# Tuning a minibinder against an archaeal 8-oxo-dGTP diphosphatase

The target, an archaeal 8-oxo-dGTP diphosphatase: MKDHAVMMIRDDTGRILFIQRSMKKSTLPGAWSFPSGTVEEGEDVLLTAVRESMEELGVDVSPERVLSTLDLDEFSVRLHFILCSLVNGEPVIGEPDEIDAIDWMSMEDFFEKFSDDNIGHGLIWLRKNPDVWADLGIDNLK

The starting minibinder, 79 residues long: SFAYRRTTAPLPGETEEERKARVRKRLTAMLKWYQEFLAAIEKQIATLPDGRLRKYLEKLAEEKKRAIEETKRQLAALD

A model of the two together, with the target as the first chain:
Amino acid sequence: MKDHAVMMIRDDTGRILFIQRSMKKSTLPGAWSFPSGTVEEGEDVLLTAVRESMEELGVDVSPERVLSTLDLDEFSVRLHFILCSLVNGEPVIGEPDEIDAIDWMSMEDFFEKFSDDNIGHGLIWLRKNPDVWADLGIDNLK
Amino acid sequence: SFAYRRTTAPLPGETEEERKARVRKRLTAMLKWYQEFLAAIEKQIATLPDGRLRKYLEKLAEEKKRAIEETKRQLAALD
Repeated sequence: MKDHAVMMIRDDTGRILFIQRSMKKSTLPGAWSFPSGTVEEGEDVLLTAVRESMEELGVDVSPERVLSTLDLDEFSVRLHFILCSLVNGEPVIGEPDEIDAIDWMSMEDFFEKFSDDNIGHGLIWLRKNPDVWADLGIDNLK
Repeated sequence: SFAYRRTTAPLPGETEEERKARVRKRLTAMLKWYQEFLAAIEKQIATLPDGRLRKYLEKLAEEKKRAIEETKRQLAALD
């Protein structure tokens, strides 16, 4: 079982950062997901989120907490959904072979815009489990 | 592609006093986050063997030290 940090990066308006998987990917090409990365041996999962956010997107994030975990047995992966605050920087595509596009949306707007056909497995699960994210879109009051 | 940015520029209808208070609040929070992350990064480095992850975190620690000093300078400049 591999642990993955899934970075739910929130800006100061309550929007979350989404990425579009490269069409070059062998799984879910072109699907929208959160930025994510594998936890390396001996690495703390919250530090994985900081490291991968810098590598993939060139931003400093503050991991606040793990909102939930999800075991994807088909892929032998455990996802850790980590709420992160954007501390500094503007997202850029740091790994163009992995990421085709980035965009900021509220969770509500994202789920209204995209069907399950176009999103990653973690997001399919989150659509069915709104208690995990329902209070994240609150503007500036957080 | 971004609707909002972390900006030091005035917002619509914002006085200079309100802008300085907003920017000071943001920089203070940012400084706290960098200091906490530096401590967490240094703690993680202490438990890792020599290797690519440790070297990357050492580089990241140095970058955060520079970010801390820059943030302090920006806070001082608001006075």

The site combines an acidic loop around the target's E43, a helix carrying L47 through E55, and strands bearing D60, S62 and V87. The binder meets it with two helices and an N-terminal loop.

Every structure and every shift in binding here is computed, with no measurement to confirm it. Each variant is built on the baseline, the best design so far, and all changes are to the binder.

## 1. Y34F and L53A

This variant's affinity probably sinks below the baseline's. On the first helix, Y34 hydrogen-bonds to the target's D60 and N88; on the second, L53 rests against the target's E43. Phenylalanine lacks the hydroxyl and alanine has less reach, so either could be responsible. No reliable pose emerges.

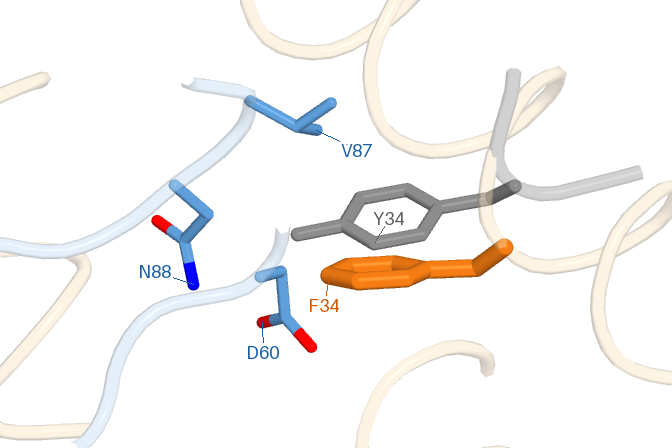
Y34F beside the target's D60, V87 and N88, with the old side chain gray, the new one orange and target residues blue. Each close-up shows one of several predicted models, with close polar atoms joined by dashes; the text goes by what most predictions agree on, which may be fewer bonds.

## 2. R26E

Once R26E is introduced, predicted binding weakens. R26, on the first helix, hydrogen-bonds to the backbone of the target's V87. Glutamate cannot donate that bond and brings negative charge to an acidic target, which may explain why the model cannot place this variant with confidence.

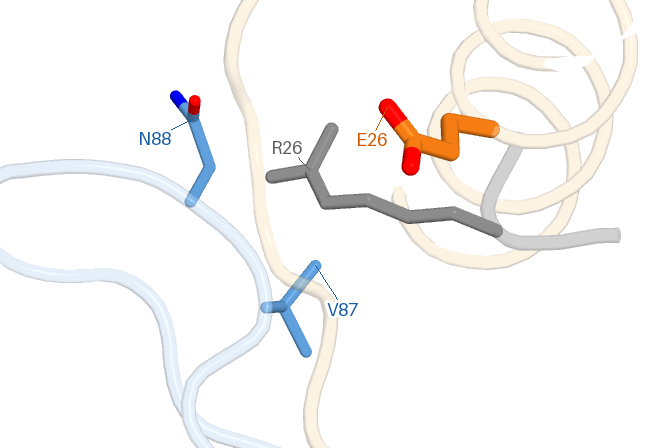
R26E with the target's V87 and N88.

## 3. Q44R and Y56W

Grafting Q44R and Y56W onto the baseline leaves its predicted grip about the same. At the end of the first helix, arginine keeps glutamine's hydrogen bond to the target's G42 backbone but gives up D44, E43 and L47. On the second helix, tryptophan leans on the target's R51 as tyrosine did, but loses E55. The pose shifts without evident benefit.

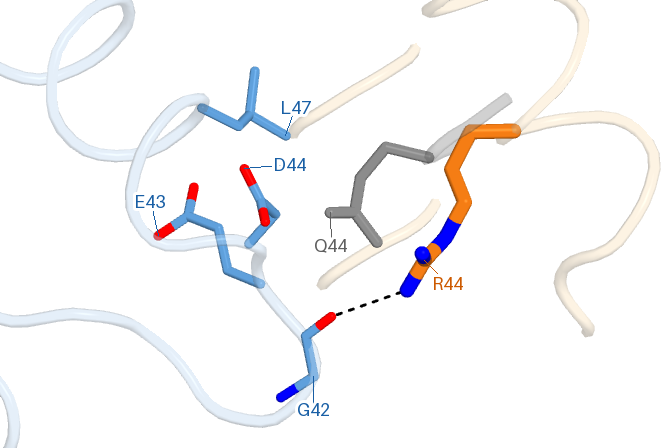
Q44R near the target's G42, E43, D44 and L47.

## 4. R5V and L53E

Against the target, the R5V and L53E variant is predicted to perform worse than the baseline. The loop residue R5 only grazes the target's D12, while L53 lies against its E43. A glutamate there could be repelled, though the lost arginine may also matter, and there is no dependable pose to inspect.

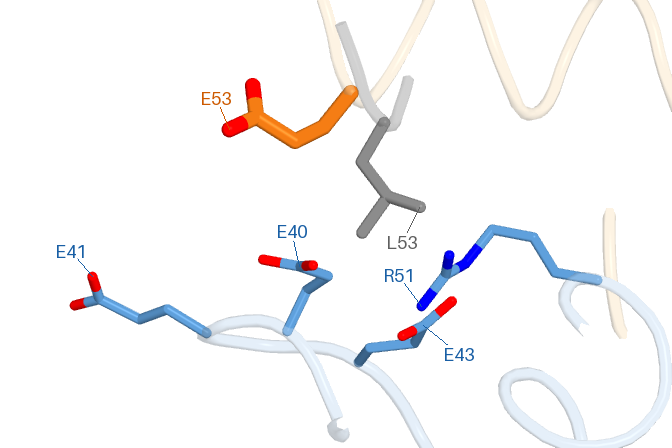
L53E with the target's E40, E41, E43 and R51, the variant overlaid on the earlier design's pose.

## 5. W33T and I41E

With W33T and I41E, affinity probably falls far below the baseline's. Both sit on the first helix, where W33 covers the target's S62 and V87, and I41 brushes its L47. Threonine offers less surface, and glutamate puts a charge beside a greasy side chain. The docking becomes uncertain, and neither change can be singled out.

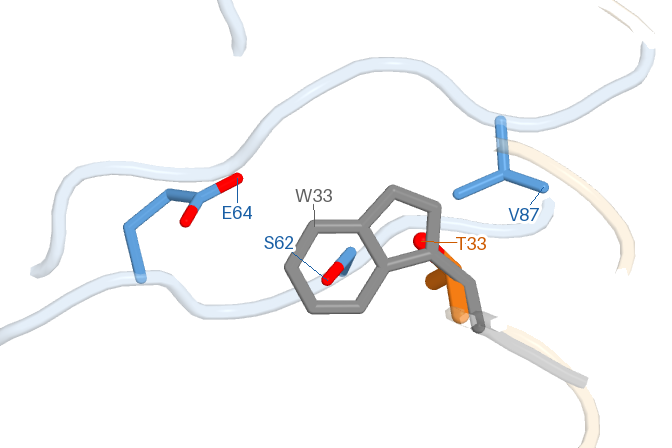
W33T with the target's S62, E64 and V87, the variant overlaid on the earlier design's pose.

## 6. Q44M and E63N

Once Q44M and E63N are in, the design is predicted to bind far more tightly. Methionine trades glutamine's backbone hydrogen bonds for nonpolar contact with the target's L47. On the second helix, E63 had no stable partner, while asparagine just reaches the target's M54. The pose shifts, and the binder's R6 gains hydrogen bonds to the target's D12 and G89.

Shedding a negative charge near an acidic surface may help, as may the methionine. Both carry forward into the new baseline.

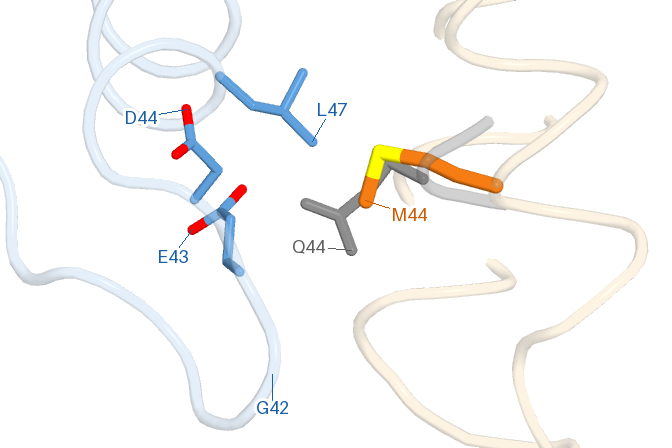
Q44M among the target's G42, E43, D44 and L47.

## 7. Y56R

Adding Y56R greatly improves the predicted grip. Tyrosine simply lay against the target's R51. Arginine keeps that contact and forms salt bridges with the target's E40, E52 and E55. Its long, positively charged side chain suits this glutamate cluster, apparently enough to outweigh the like charge of R51. This becomes the baseline.

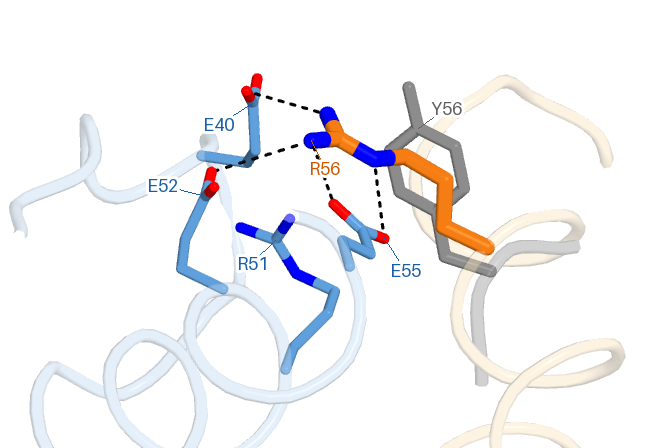
Y56R with the target's E40, R51, E52 and E55.

## 8. A40W

The A40W variant is expected to perform on par with the baseline. Alanine, on the first helix, has no lasting contact, whereas tryptophan reaches the target's D44, L46 and L47. Meanwhile, the binder's N63 slips off the target's M54. The added surface brings no clear gain, so alanine stays.

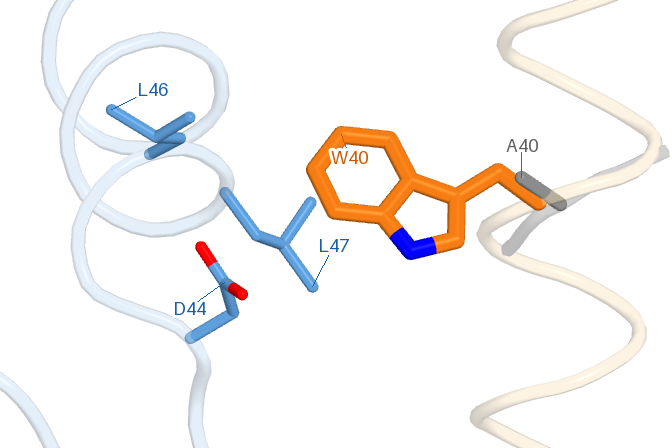
A40W beside the target's D44, L46 and L47.

## 9. R52L

The R52L variant's affinity probably stays level with the baseline's. R52, on the second helix, only skims the target's E40, and leucine finds no steady partner. This arginine seems too peripheral for its charge to matter much.

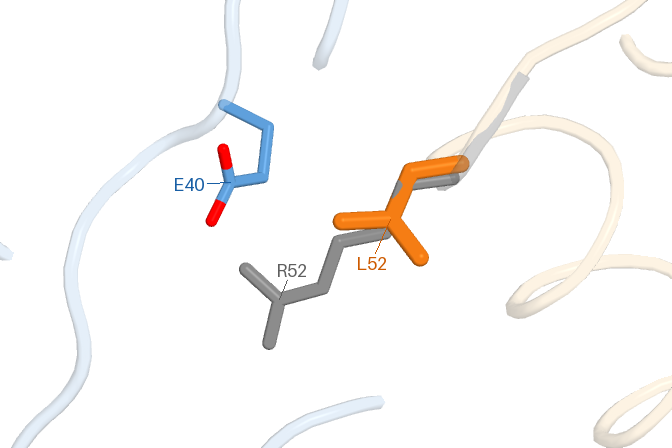
R52L near the target's E40.

## 10. Y4G and Y34R

Introducing Y4G and Y34R makes for a far weaker binder in the prediction. Loop position 4 barely meets the target's D12 either way. At 34, arginine forms a salt bridge with the target's D60, but tyrosine's packing there and its hydrogen bond to N88 disappear. That looks the likelier cause, although glycine could also loosen the loop.

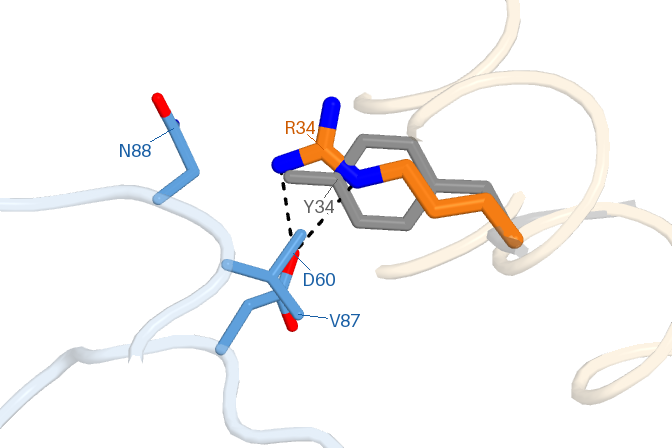
Y34R with the target's D60, V87 and N88.

## 11. M30A and R52Q

Grafting on M30A and R52Q sharply loosens the predicted grip. M30, on the first helix, sits against the target's N88, while alanine hardly reaches its V87. The binder's N-terminal loop also loses contacts with the target's V87, L141 and D12. Glutamine at 52 has no partner, but leucine was tolerated there, so suspicion falls on the missing methionine.

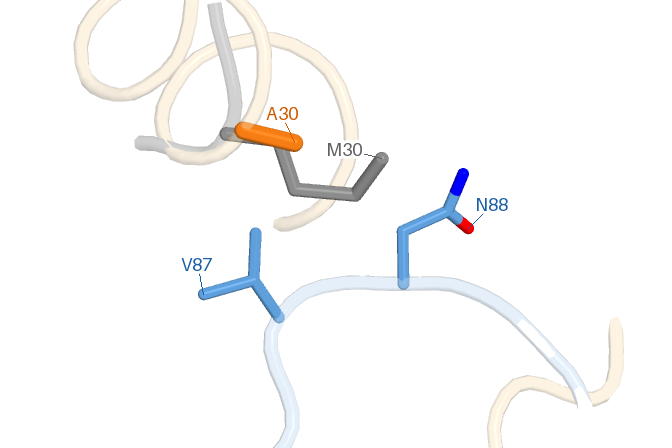
M30A next to the target's V87 and N88.

## 12. Y34R

On its own, Y34R is predicted to perform far worse than the baseline. A salt bridge to the target's D60 again replaces tyrosine's hydrogen bonds and packing, and the binder's R5 and R6 lose contacts with the target's D12. So Y4G is not needed for a large drop. This spot seems to need the ring and hydroxyl more than an opposite charge.

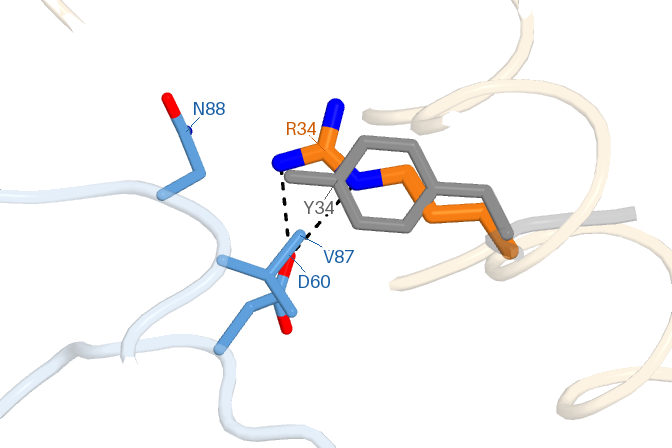
Y34R, as a single change, with the target's D60, V87 and N88.

## 13. M44R and R52G

Affinity with M44R and R52G probably remains close to the baseline's. Arginine at 44 exchanges methionine's contact with the target's L47 for a hydrogen bond to the G42 backbone and a salt bridge with the target's D44. Glycine at 52 drops only a faint contact. Position 44 appears able to use either nonpolar or charged partners.

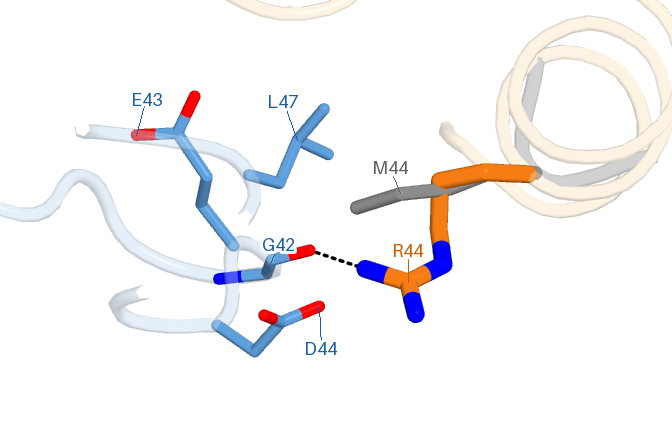
M44R among the target's G42, E43, D44 and L47.

## 14. R5L and I41P

Once R5L and I41P are introduced, predicted binding is neither tighter nor weaker. Leucine loses R5's salt bridge to the target's D12, and R6 lets go of D12 too, suggesting these contacts are dispensable. Proline brushes the target's L47 much as isoleucine did. It usually disrupts helices, and the contacts do not explain the tolerance here.

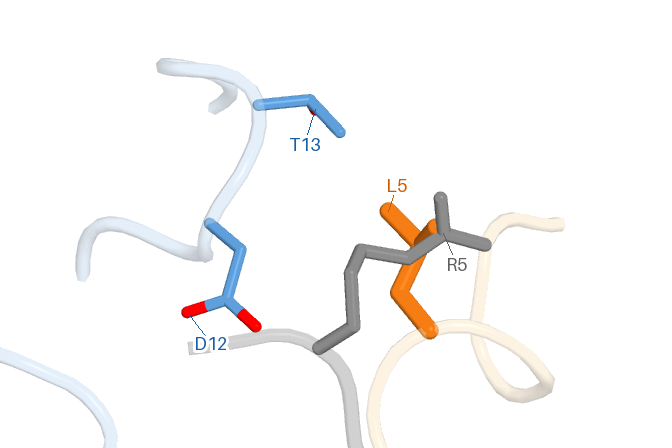
R5L near the target's D12 and T13, the old binder overlaid on the new pose.

## 15. A3I and W33N

Adding A3I and W33N improves the predicted grip. In the loop, alanine touched the target's L141; isoleucine nestles against both I138 and L141 and makes a backbone hydrogen bond with K142. The binder's Y4 and R5 also settle onto this C-terminal stretch. Asparagine at 33 keeps a hydrogen bond to the target's S62 but surrenders tryptophan's broad packing.

A better-anchored loop is a plausible explanation, though the changes are not tested apart. Both join the baseline.

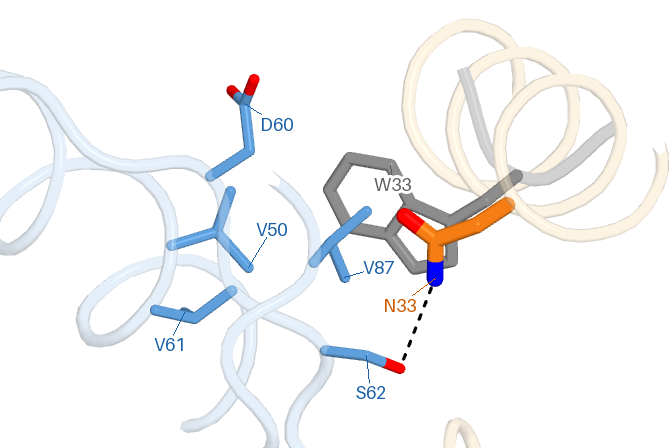
W33N with the target's V50, D60, V61, S62 and V87.

## 16. I3L and R56Q

The I3L and R56Q variant is expected to perform far worse than the baseline, and it has no convincing pose. Leucine stays nonpolar but reshapes the side chain facing the target's I138 and L141. Neutral glutamine cannot form R56's salt bridges with the glutamate cluster, which seems the more drastic loss.

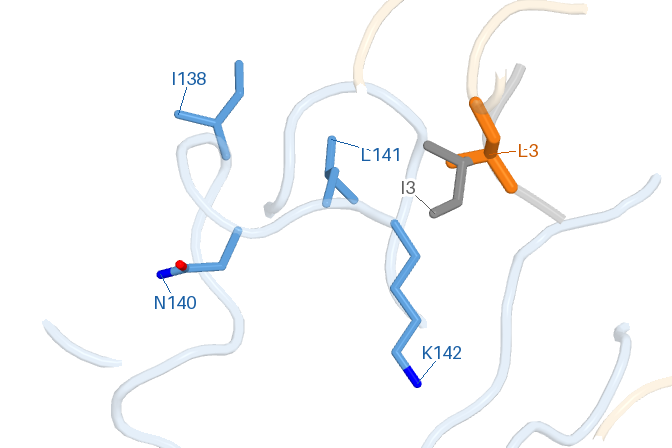
I3L beside the target's I138, N140, L141 and K142.

## 17. R6Q and R56I

With R6Q and R56I, affinity probably drops far below the baseline's. R6 lies along the target's D12 and L86, hydrogen-bonds to the G89 backbone and pairs with E90. Both replacements remove a positive charge that faces acidic partners, and either could account for the uncertain docking.

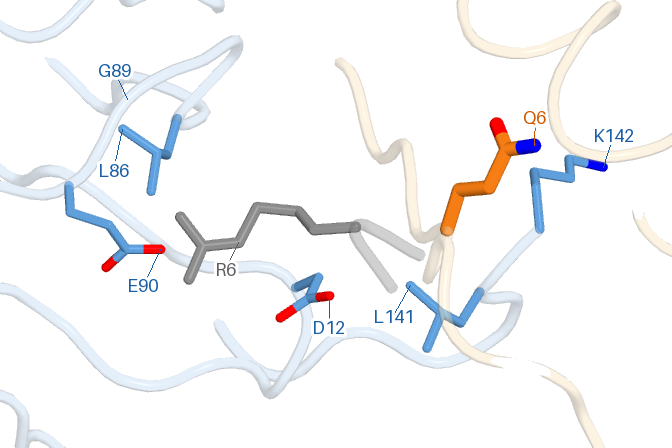
R6Q with the target's D12, L86, G89, E90, L141 and K142, the variant overlaid on the earlier design's pose.

## 18. N63L

Introducing N63L leaves predicted binding about where it was. Leucine rests on the target's M54 just as asparagine does, while the binder's I3 loses touch with the target's I138. Either neutral side chain seems adequate, and asparagine stays.

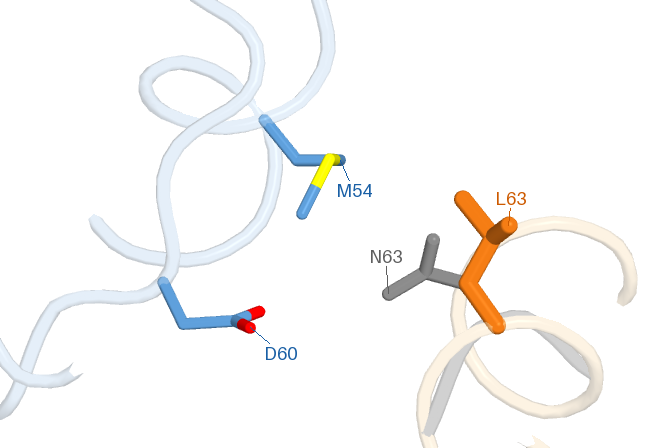
N63L with the target's M54 and D60.

## 19. R56M

Grafting R56M onto the baseline greatly loosens its predicted grip, leaving no trustworthy pose. Methionine is long and flexible like arginine, but cannot form salt bridges with the target's E40, E52 and E55. With nothing else changed, this supports the inference that charge matters at 56.

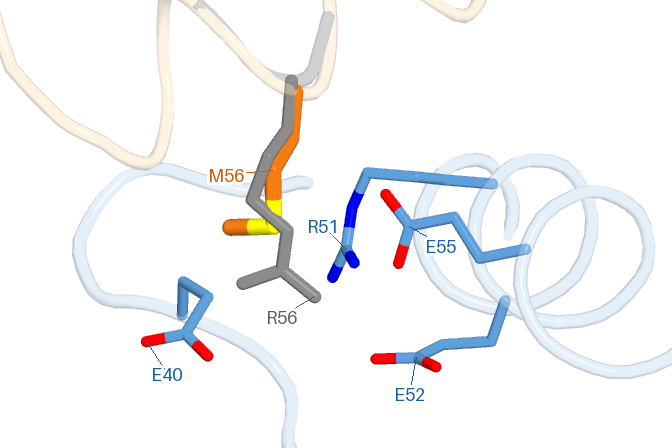
R56M with the target's E40, R51, E52 and E55, the variant overlaid on the earlier design's pose.

## The best design

Variant 15 comes out best, carrying A3I, W33N, Q44M, Y56R and E63N. It is predicted to bind far better than the start, with a confidently modelled interface.

Its sequence: SFIYRRTTAPLPGETEEERKARVRKRLTAMLKNYQEFLAAIEKMIATLPDGRLRKRLEKLAENKKRAIEETKRQLAALD

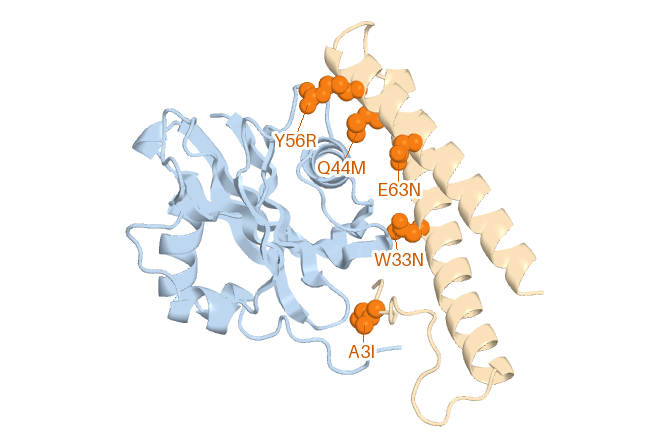
The final complex, with the target pale blue, the binder pale orange and side chains that differ from the start as orange spheres.

## What this target wants

The predictions most clearly favor arginine at binder position 56, reaching the target's E40, E52 and E55, and tyrosine at 34, packing and hydrogen-bonding at the target's D60. They also favor keeping R26 by the target's V87 backbone. Positive charge pays only in the right place: arginine at 34 is costly despite its salt bridge.

Evidence from paired changes is less certain. It favors nonpolar bulk at binder position 3 against the target's I138 and L141, at 30 against V87 and N88, and at 53 against the acidic loop, along with a neutral side chain at 63. Asparagine appears sufficient at 33, position 44 accepts methionine or arginine, and 52 is forgiving. The binder's R6, F37 and K64 also contact the target, but none is tested alone.

The models argue against neutralizing R56, replacing Y34 or trimming M30. They also discourage adding glutamate to the binding face: every variant that does so, at 26, 41 or 53, is predicted to bind more weakly.